# Designing a Nanobody Against an HK97 gp10 Family Phage Protein

A phenylalanine at the end of a helix is the most distinctive residue of this target site. The target was an HK97 gp10 family phage protein from Candidatus Bathyarchaeota archaeon, and the binder was a nanobody. Both were numbered sequentially along the chains shown.

Target sequence: MRITKTVSLEDLAIELRMLPQKMAQAVQDSLNVPYMVAAAKAFCPVDTGALMDSIREERRGPYSVALVAGGEQYINPRTGRPVDYARHVHDGSSRMPPRPFLLQAILAEKHRLRGEILERTAEAT

Starting nanobody: EVQLVESGGGLVQAGGSLRLSCVASGIISSDAVLAWYRQPPGNERDWVATIFLELTQYADSVKGRFTVSRDNAKNTLYLQMNSLEPEDTATYYCWDKNRKIWGQGTLVTVSS

Folding the sequences together gives this model.
């Protein structure tokens, strides 16, 4: 089974309303999807690389993106089976602690954007 | 060929602090994914912390007590360990995810 975690700039709507419209648009346009994918891959545990290679984005709207891992099309070369263990790796199980690699990548980008909003708000005053 | 060498392990009282270093024999790129693992006596090797660019991630058991950092000019990865507990006793290994290489390990013993 696959795991999906979504980031939406609606989570930052109150902060973005503090900026002039052109600045708010520039921050929204700076949502860094390649960075999030790279960070998710960096934090993903690796045995064969199949789980890491399955990490991708899916668009959910103009300011909403999902990070996805696992799926039937991604084959573990050691076992010959699909990457159907992504949720257990991410969220943990009775046998393994969680390694939340998608969520961590999303939270890092949200933190970066909040910092940018705060910096631009200070400059505007 | 790059080798990783850990140092800084030793015996420390519970509540104490240690700083581990992992020195690479060659240049480690700034976007390398570097990590610390530990192997408690008689147990499997457990993930401790990872650093990628400015981002860090920690195992729940060490959050708030351990800090991973890197000094690119010195090709060195650090692990600052504070508020050590006897359960932190392990051999600590550094790991370069890109090259898939491990260091030889440094032993940390925390006594009560």
């Amino acid at each position: 089974m696959r795991i999906t975690k979504t980031v939406s700039l609606e989570d930052l709507a109150i902060e973005l309303r503090m900026l002039p419209q052109k600045m708010a648009q520039a921050v929204q346009d700076s949502l860094n999807v390649p960075y999030m994918v790279a960070a998710a891959k960096a934090f993903c545990p690796v045995d064969t690389g199949a789980l890491m290679d399955s990490i991708r984005e899916e668009r959910r709207g103009p300011y909403s993106v999902a990070l996805v891992a696992g799926g039937e099309q991604y084959i573990n070369p050691r076992t010959g089976r699909p990457v159907d263990y992504a949720r257990h790796v991410h969220d943990g199980s009775s046998r393994m602690p969680p390694r939340p690699f998608l969520l961590q990548a999303i939270l890092a980008e949200k933190h970066r954007l909040r910092g940018e909003i705060l910096e631009r708000t200070a400059e505007a005053t | 060929e790059v080798q990783l060498v850990e140092s800084g392990g030793g015996l420390v009282q519970a509540g104490g602090s240690l700083r581990l270093s992992c020195v690479a024999s060659g240049i480690i790129s700034s976007d390398a994914v570097l990590a610390w693992y530990r192997q408690p006596p008689g147990n499997e090797r457990d993930w401790v912390a990872t650093i990628f660019l400015e981002l860090t991630q920690y195992a729940d058991s060490v959050k708030g007590r351990f800090t991973v950092s890197r000094d690119n000019a010195k090709n060195t990865l650090y692990l600052q360990m504070n508020s050590l507990e006897p359960e932190d006793t392990a051999t600590y290994y550094c790991w370069d995810k890109n090259r898939k290489i491990w260091g030889q390990g440094t032993l940390v013993t925390v006594s009560s």

That phenylalanine, the target's Phe43, had small alanines and Tyr35 for helical neighbours, while the target's Cys44, Val46, Arg99 and Pro100 lay in nearby loops. In the starting design, the binder's CDR2 covered most of the helical surface: Thr50, Leu55 and Gln57 all touched Phe43, and Phe52 lay against Ala38, Ala39 and Ala42. Glu54 hydrogen-bonded to the target's Tyr35. From CDR1, Val33 met Ala42; from the framework, Trp47 met Arg99; from CDR3, Lys97 reached the loop after the helix.

Each effect reported here was judged by a structure prediction model's scoring of the interface, so structures and outcomes alike were computed, not measured. Each replacement was made on the working design, the best one so far.

## L55D

Binding of the binder after L55D was predicted to be far worse than that of the working design, which stayed unchanged. Leu55, in CDR2, had touched the target's Tyr35, Phe43 and Ala108. With Asp55 the model found no reliable placement for the binder. A likely reason is that a negative charge suited this largely apolar surface poorly.

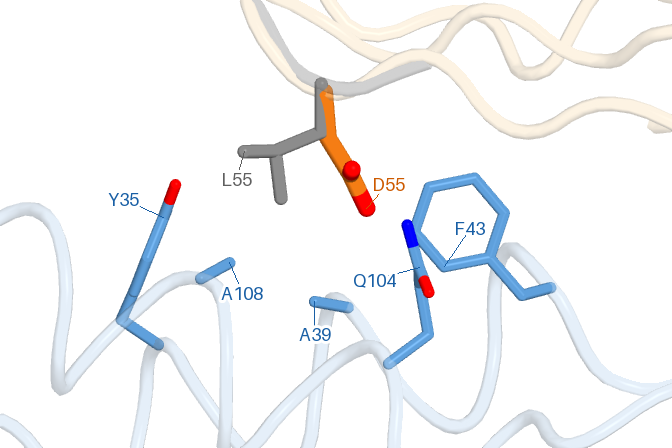
L55D laid onto the earlier design's pose, with the old side chain in gray, the new one in orange and target residues including Tyr35, Phe43 and Ala108 in blue. Only one of the repeated predictions is pictured each time, with dashes for its possible hydrogen bonds; only those that persist from model to model count as bonds in the text.

## L55Y

With L55Y, the association of this binder with the target seemed, by prediction, to deteriorate sharply, and Leu55 was kept. Its contacts with the target's Tyr35, Phe43 and Ala108 could not be compared with new ones, because no dependable pose emerged. Tyrosine is much larger than leucine, so the space here may have been too small for it.

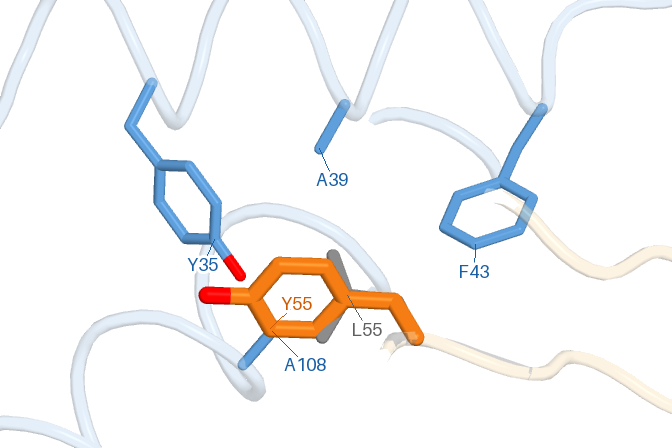
L55Y laid onto the earlier design's pose, beside the target's Tyr35, Ala39, Phe43 and Ala108.

## Q57Y

Q57Y in the binder was expected to lower affinity for the target by a wide margin, so the working design kept Gln57. This CDR2 residue had rested against the target's Phe43 and Gln104. The tyrosine version gave no trustworthy pose. Its bulky, rigid ring may have been harder to fit than the slimmer glutamine chain.

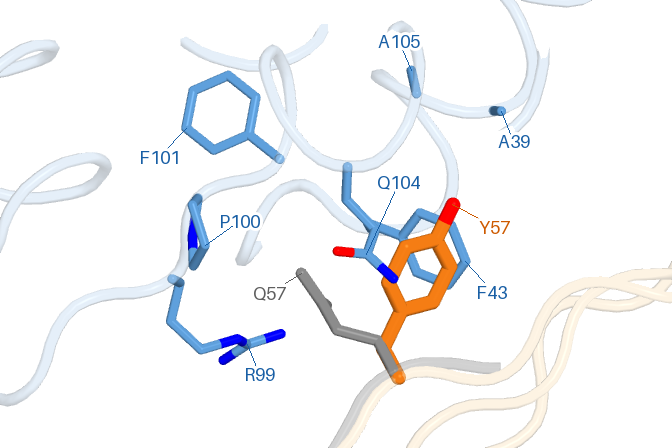
Q57Y laid onto the earlier design's pose, with target residues including Phe43, Arg99, Pro100 and Gln104.

## K97R

The K97R mutation boosted the predicted affinity for the target, and Arg97 entered the working design. In CDR3, the lysine side chain had hydrogen-bonded to the backbone of the target's Lys41, Ala42 and Cys44 and touched Val46. Arginine kept all of this and added contact with Ala42. Its larger side chain, still positively charged, may account for the gain.

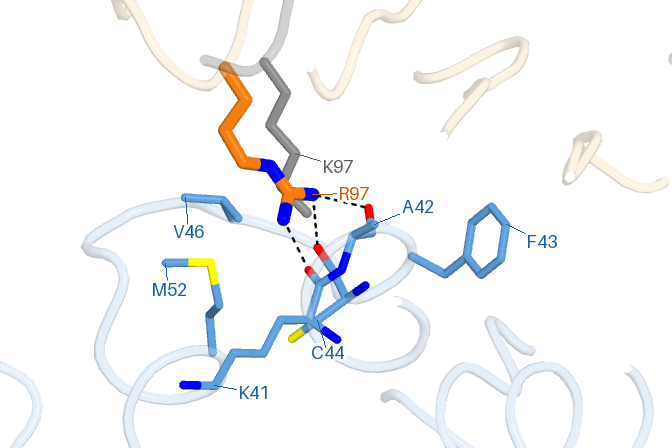
K97R in CDR3, with target residues including Lys41, Ala42, Cys44 and Val46.

## T56V

It was T56V whose consequences for binding were predicted next: binding improved, and Val56 was carried forward. Before and after, the backbone of this CDR2 residue hydrogen-bonded to the target's Gln104. The replacement exchanged a polar side chain for an apolar one, yet the listed contact did not change, so the contacts do not explain the gain.

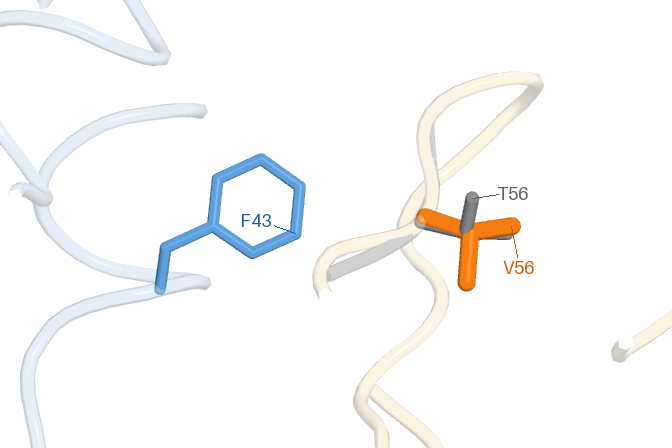
T56V in CDR2, with the target's Phe43.

## V33L

Binding of the binder after V33L was predicted to be far worse than that of the working design, which therefore retained Val33. This CDR1 residue had made one listed contact, with the target's Ala42. No convincing pose was found for Leu33. Leucine is only slightly larger than valine; tight space is a possible reason, though one contact is thin evidence for so large a loss.

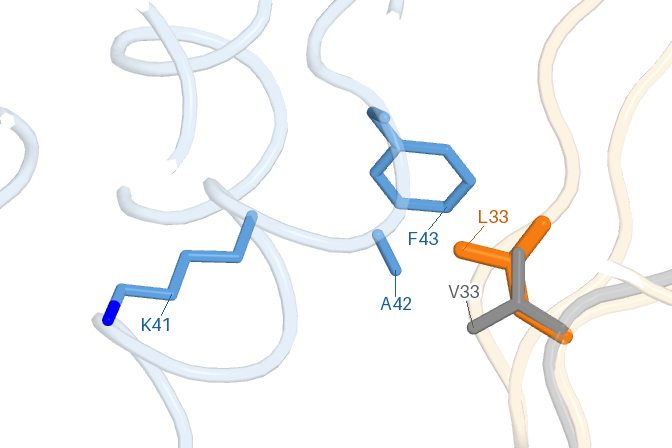
V33L laid onto the earlier design's pose, with the target's Lys41, Ala42 and Phe43.

## L55F

With L55F, the association of this binder with the target seemed, in the model, to deteriorate badly, and Leu55 stayed. The leucine had still been in contact with the target's Tyr35, Phe43 and Ala108, but the phenylalanine version yielded no reliable pose. Phenylalanine is apolar, so polarity cannot be blamed; its greater bulk is the likelier difficulty.

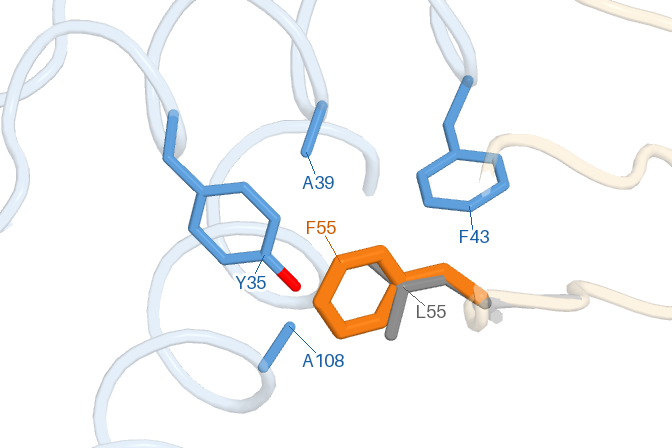
L55F laid onto the earlier design's pose, beside the target's Tyr35, Ala39, Phe43 and Ala108.

## Q57M

Q57M in the binder was expected to raise affinity for the target, and Met57 joined the working design. Where Gln57 had touched the target's Phe43 and Gln104, methionine touched both and also Arg99 and Pro100. Nearby, the backbone hydrogen bond from Val56 to Gln104 was lost. Methionine's apolar, flexible side chain probably suited this mixed surface, and the wider contact may have outweighed that loss.

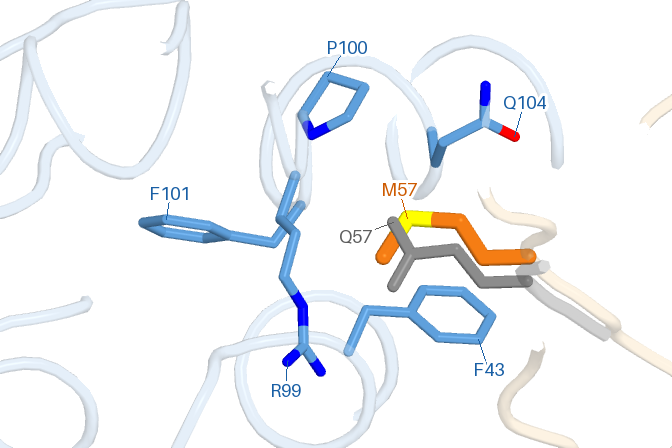
Q57M in CDR2, with target residues including Phe43, Arg99, Pro100 and Gln104.

## F52P

The F52P mutation severely compromised the predicted affinity for the target, so Phe52 remained. In CDR2, its ring had covered the target's Ala38, Ala39 and Ala42. With proline there, the model could not place the binder with confidence. Proline is smaller and lacks the aromatic ring, so it probably could not cover the same alanines.

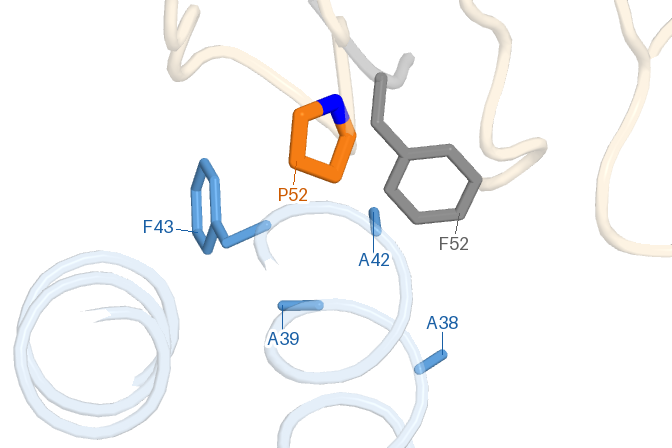
F52P in CDR2, with the target's Ala38, Ala39, Ala42 and Phe43.

## R97K

It was R97K whose consequences for binding were predicted here: binding held at about the same level. The working design kept Arg97. Lysine preserved the side-chain hydrogen bonds to the backbone of the target's Lys41, Ala42 and Cys44, and the contact with Val46. Contact with Ala42 disappeared, as did Met57's contact with Arg99. The shared positive charge may explain why so little changed.

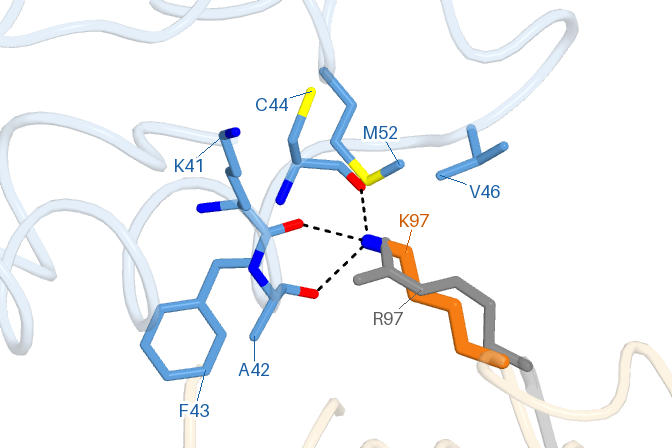
R97K in CDR3, with target residues including Lys41, Ala42, Cys44 and Val46.

## F52L

Binding of the binder after F52L was predicted to be far worse than that of the working design, and Phe52 was again retained. Its contacts had been with the target's Ala38, Ala39 and Ala42; Leu52 gave no dependable pose. Leucine is apolar too, which suggests that greasy character alone was not enough and that the larger aromatic ring mattered.

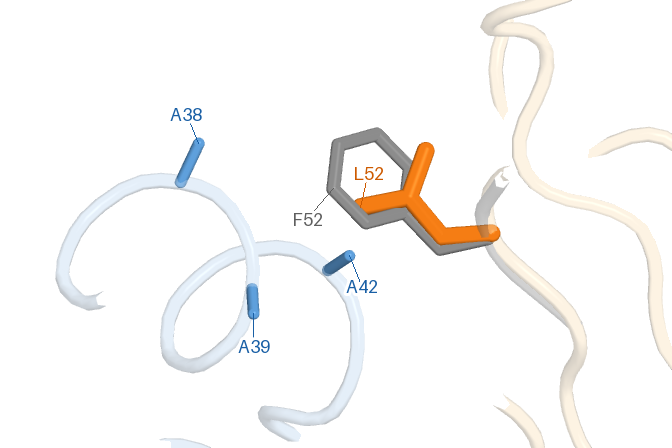
F52L laid onto the earlier design's pose, with the target's Ala38, Ala39 and Ala42.

## V56L

With V56L, the association of this binder with the target seemed, by prediction, to deteriorate greatly, so Val56 stayed. By this stage Val56 made only marginal contact with the target's Phe43. The leucine version had no credible pose. So slight a contact does not explain so large a drop, although leucine's extra size may have been unwelcome.

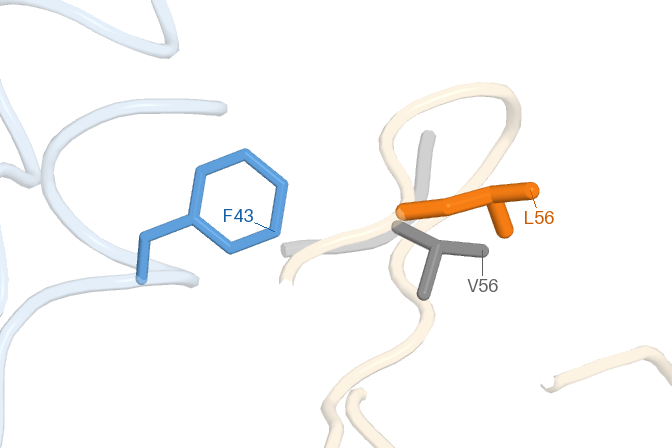
V56L laid onto the earlier design's pose, with the target's Phe43.

## L55F, with Met57 in place

L55F in the binder was expected to lower affinity for the target, though less drastically than before Met57 was present. The working design kept Leu55. This time there was a pose to examine: Phe55 touched the target's Phe43 and Ala108 and gained His111, but lost Tyr35. Elsewhere, Phe52 gained Phe43 and lost Ala38, while Glu54 lost its hydrogen bond to Tyr35. The larger ring may have disturbed its neighbours.

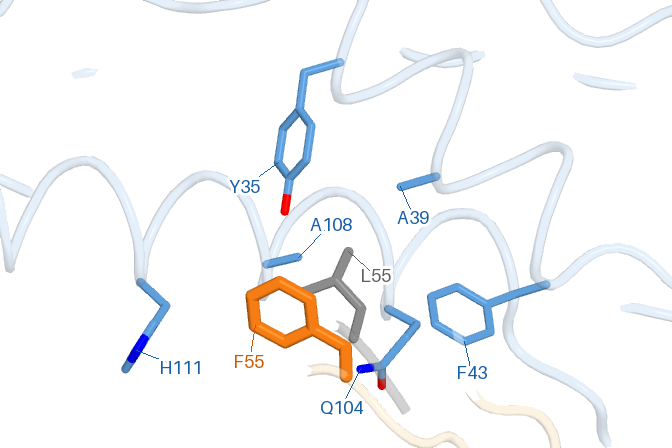
L55F alongside Met57, with target residues including Tyr35, Phe43, Ala108 and His111.

## R97Y

The R97Y mutation strongly compromised the predicted affinity for the target, and Arg97 was kept. Its side chain had hydrogen-bonded to the backbone of the target's Lys41, Ala42 and Cys44 while touching Ala42 and Val46. Tyr97 left the model without a reliable pose. Tyrosine can form hydrogen bonds, but it lacks arginine's positive charge, which may have been the critical loss.

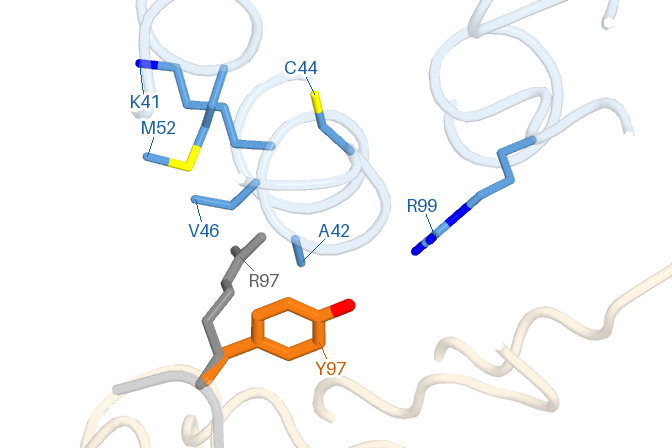
R97Y laid onto the earlier design's pose, with target residues including Lys41, Ala42, Cys44 and Val46.

## R97S

It was R97S whose consequences for binding were predicted next: binding worsened greatly, leaving Arg97 in place. Arginine's hydrogen bonds to the target's backbone and its contacts with Ala42 and Val46 had no confident counterpart in the serine version. Serine is polar but short and uncharged, so it probably could not replace them.

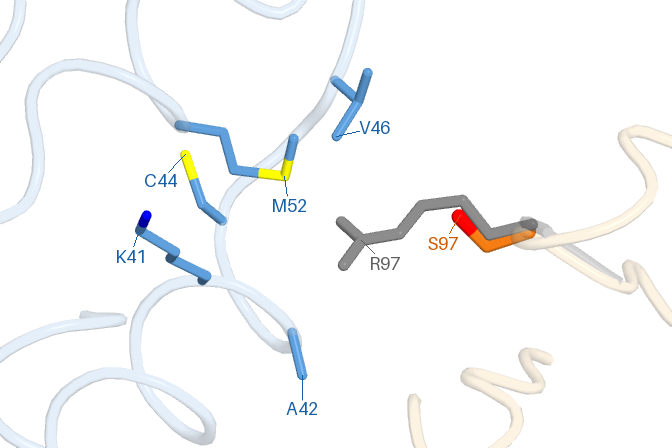
R97S laid onto the earlier design's pose, with target residues including Lys41, Ala42, Cys44 and Val46.

## R97W

Binding of the binder after R97W was predicted to be far worse than that of the working design, which did not change. The arginine had joined hydrogen bonding to the target's backbone with contacts to Ala42 and Val46. Tryptophan gave no dependable pose. It offers a large surface but no positive charge, so size alone was probably a poor substitute.

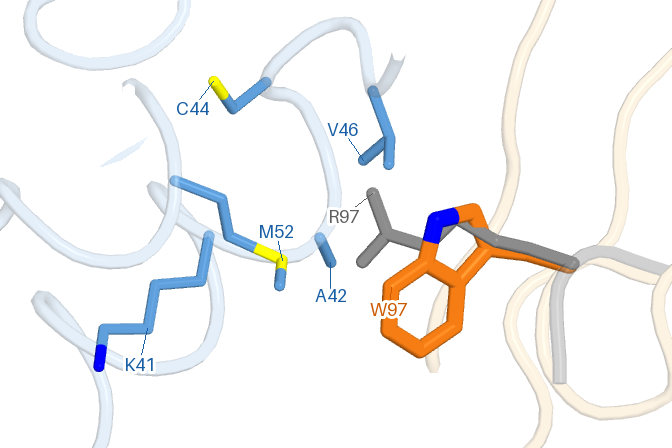
R97W laid onto the earlier design's pose, with target residues including Lys41, Ala42, Cys44 and Val46.

## R97F

With R97F, the association of this binder with the target seemed, by prediction, to deteriorate severely, and Arg97 was retained. Its hydrogen bonds to the backbone of the target's Lys41, Ala42 and Cys44 were beyond phenylalanine, whose side chain has neither charge nor hydrogen-bonding groups. That probably explains why no trustworthy pose appeared.

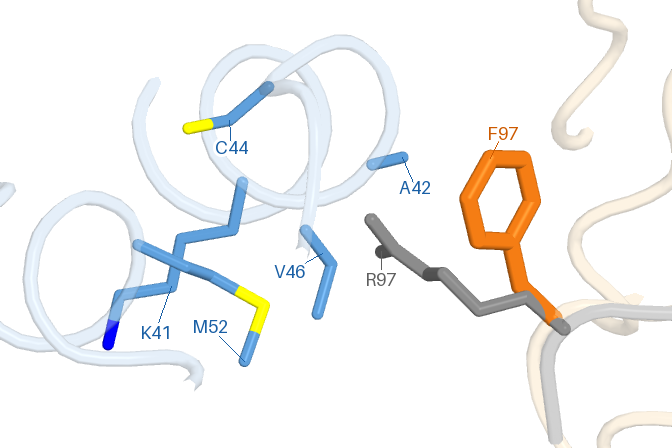
R97F laid onto the earlier design's pose, with target residues including Lys41, Ala42, Cys44 and Val46.

## The overall best design

The best design carried K97R, T56V and Q57M. Its binding was predicted to be far better than that of the starting design, although confidence in the modelled interface was only moderate.

Final nanobody: EVQLVESGGGLVQAGGSLRLSCVASGIISSDAVLAWYRQPPGNERDWVATIFLELVMYADSVKGRFTVSRDNAKNTLYLQMNSLEPEDTATYYCWDRNRKIWGQGTLVTVSS

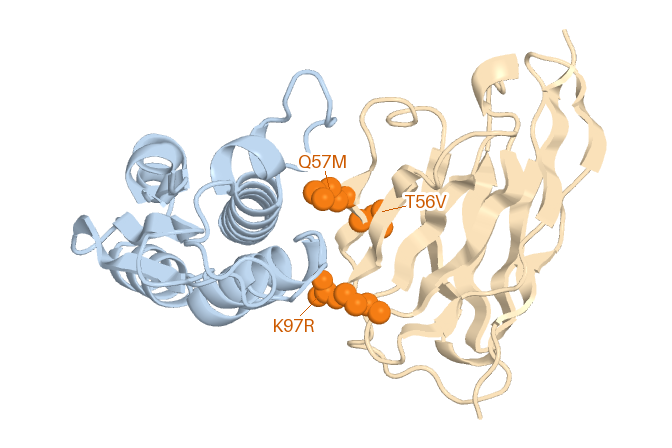
The whole final complex, with the target in pale blue, the binder in pale orange and the side chains that differ from the start as orange spheres.

## What this target wants from a binder

The predictions favored a CDR2 that covered the target's helices with well-sized apolar side chains. At binder position 52, phenylalanine was favored over leucine and proline beside the target's alanines. At position 55, leucine was favored near Tyr35, Phe43 and Ala108; aspartate, tyrosine and phenylalanine all did worse, though the penalty for phenylalanine was smaller once Met57 was present.

At position 57, flexible methionine was favored over glutamine, and tyrosine was best avoided. Valine was favored at position 56 over both threonine and leucine, for reasons the contacts left unclear. Position 33 favored valine over leucine, the only alternative tried.

At position 97, the predictions favored a long, positively charged side chain that could hydrogen-bond to the target's backbone around Lys41, Ala42 and Cys44. Arginine improved on lysine in the early design, but the two were about equal once Val56 and Met57 were present, so its advantage remained uncertain. Serine, tyrosine, tryptophan and phenylalanine were all strongly disfavored there.

Glu54, Thr50 and Trp47 were never varied. Their contacts with the target's Tyr35, Phe43 and Arg99 were reasons to keep them, not proof that they were the best choices.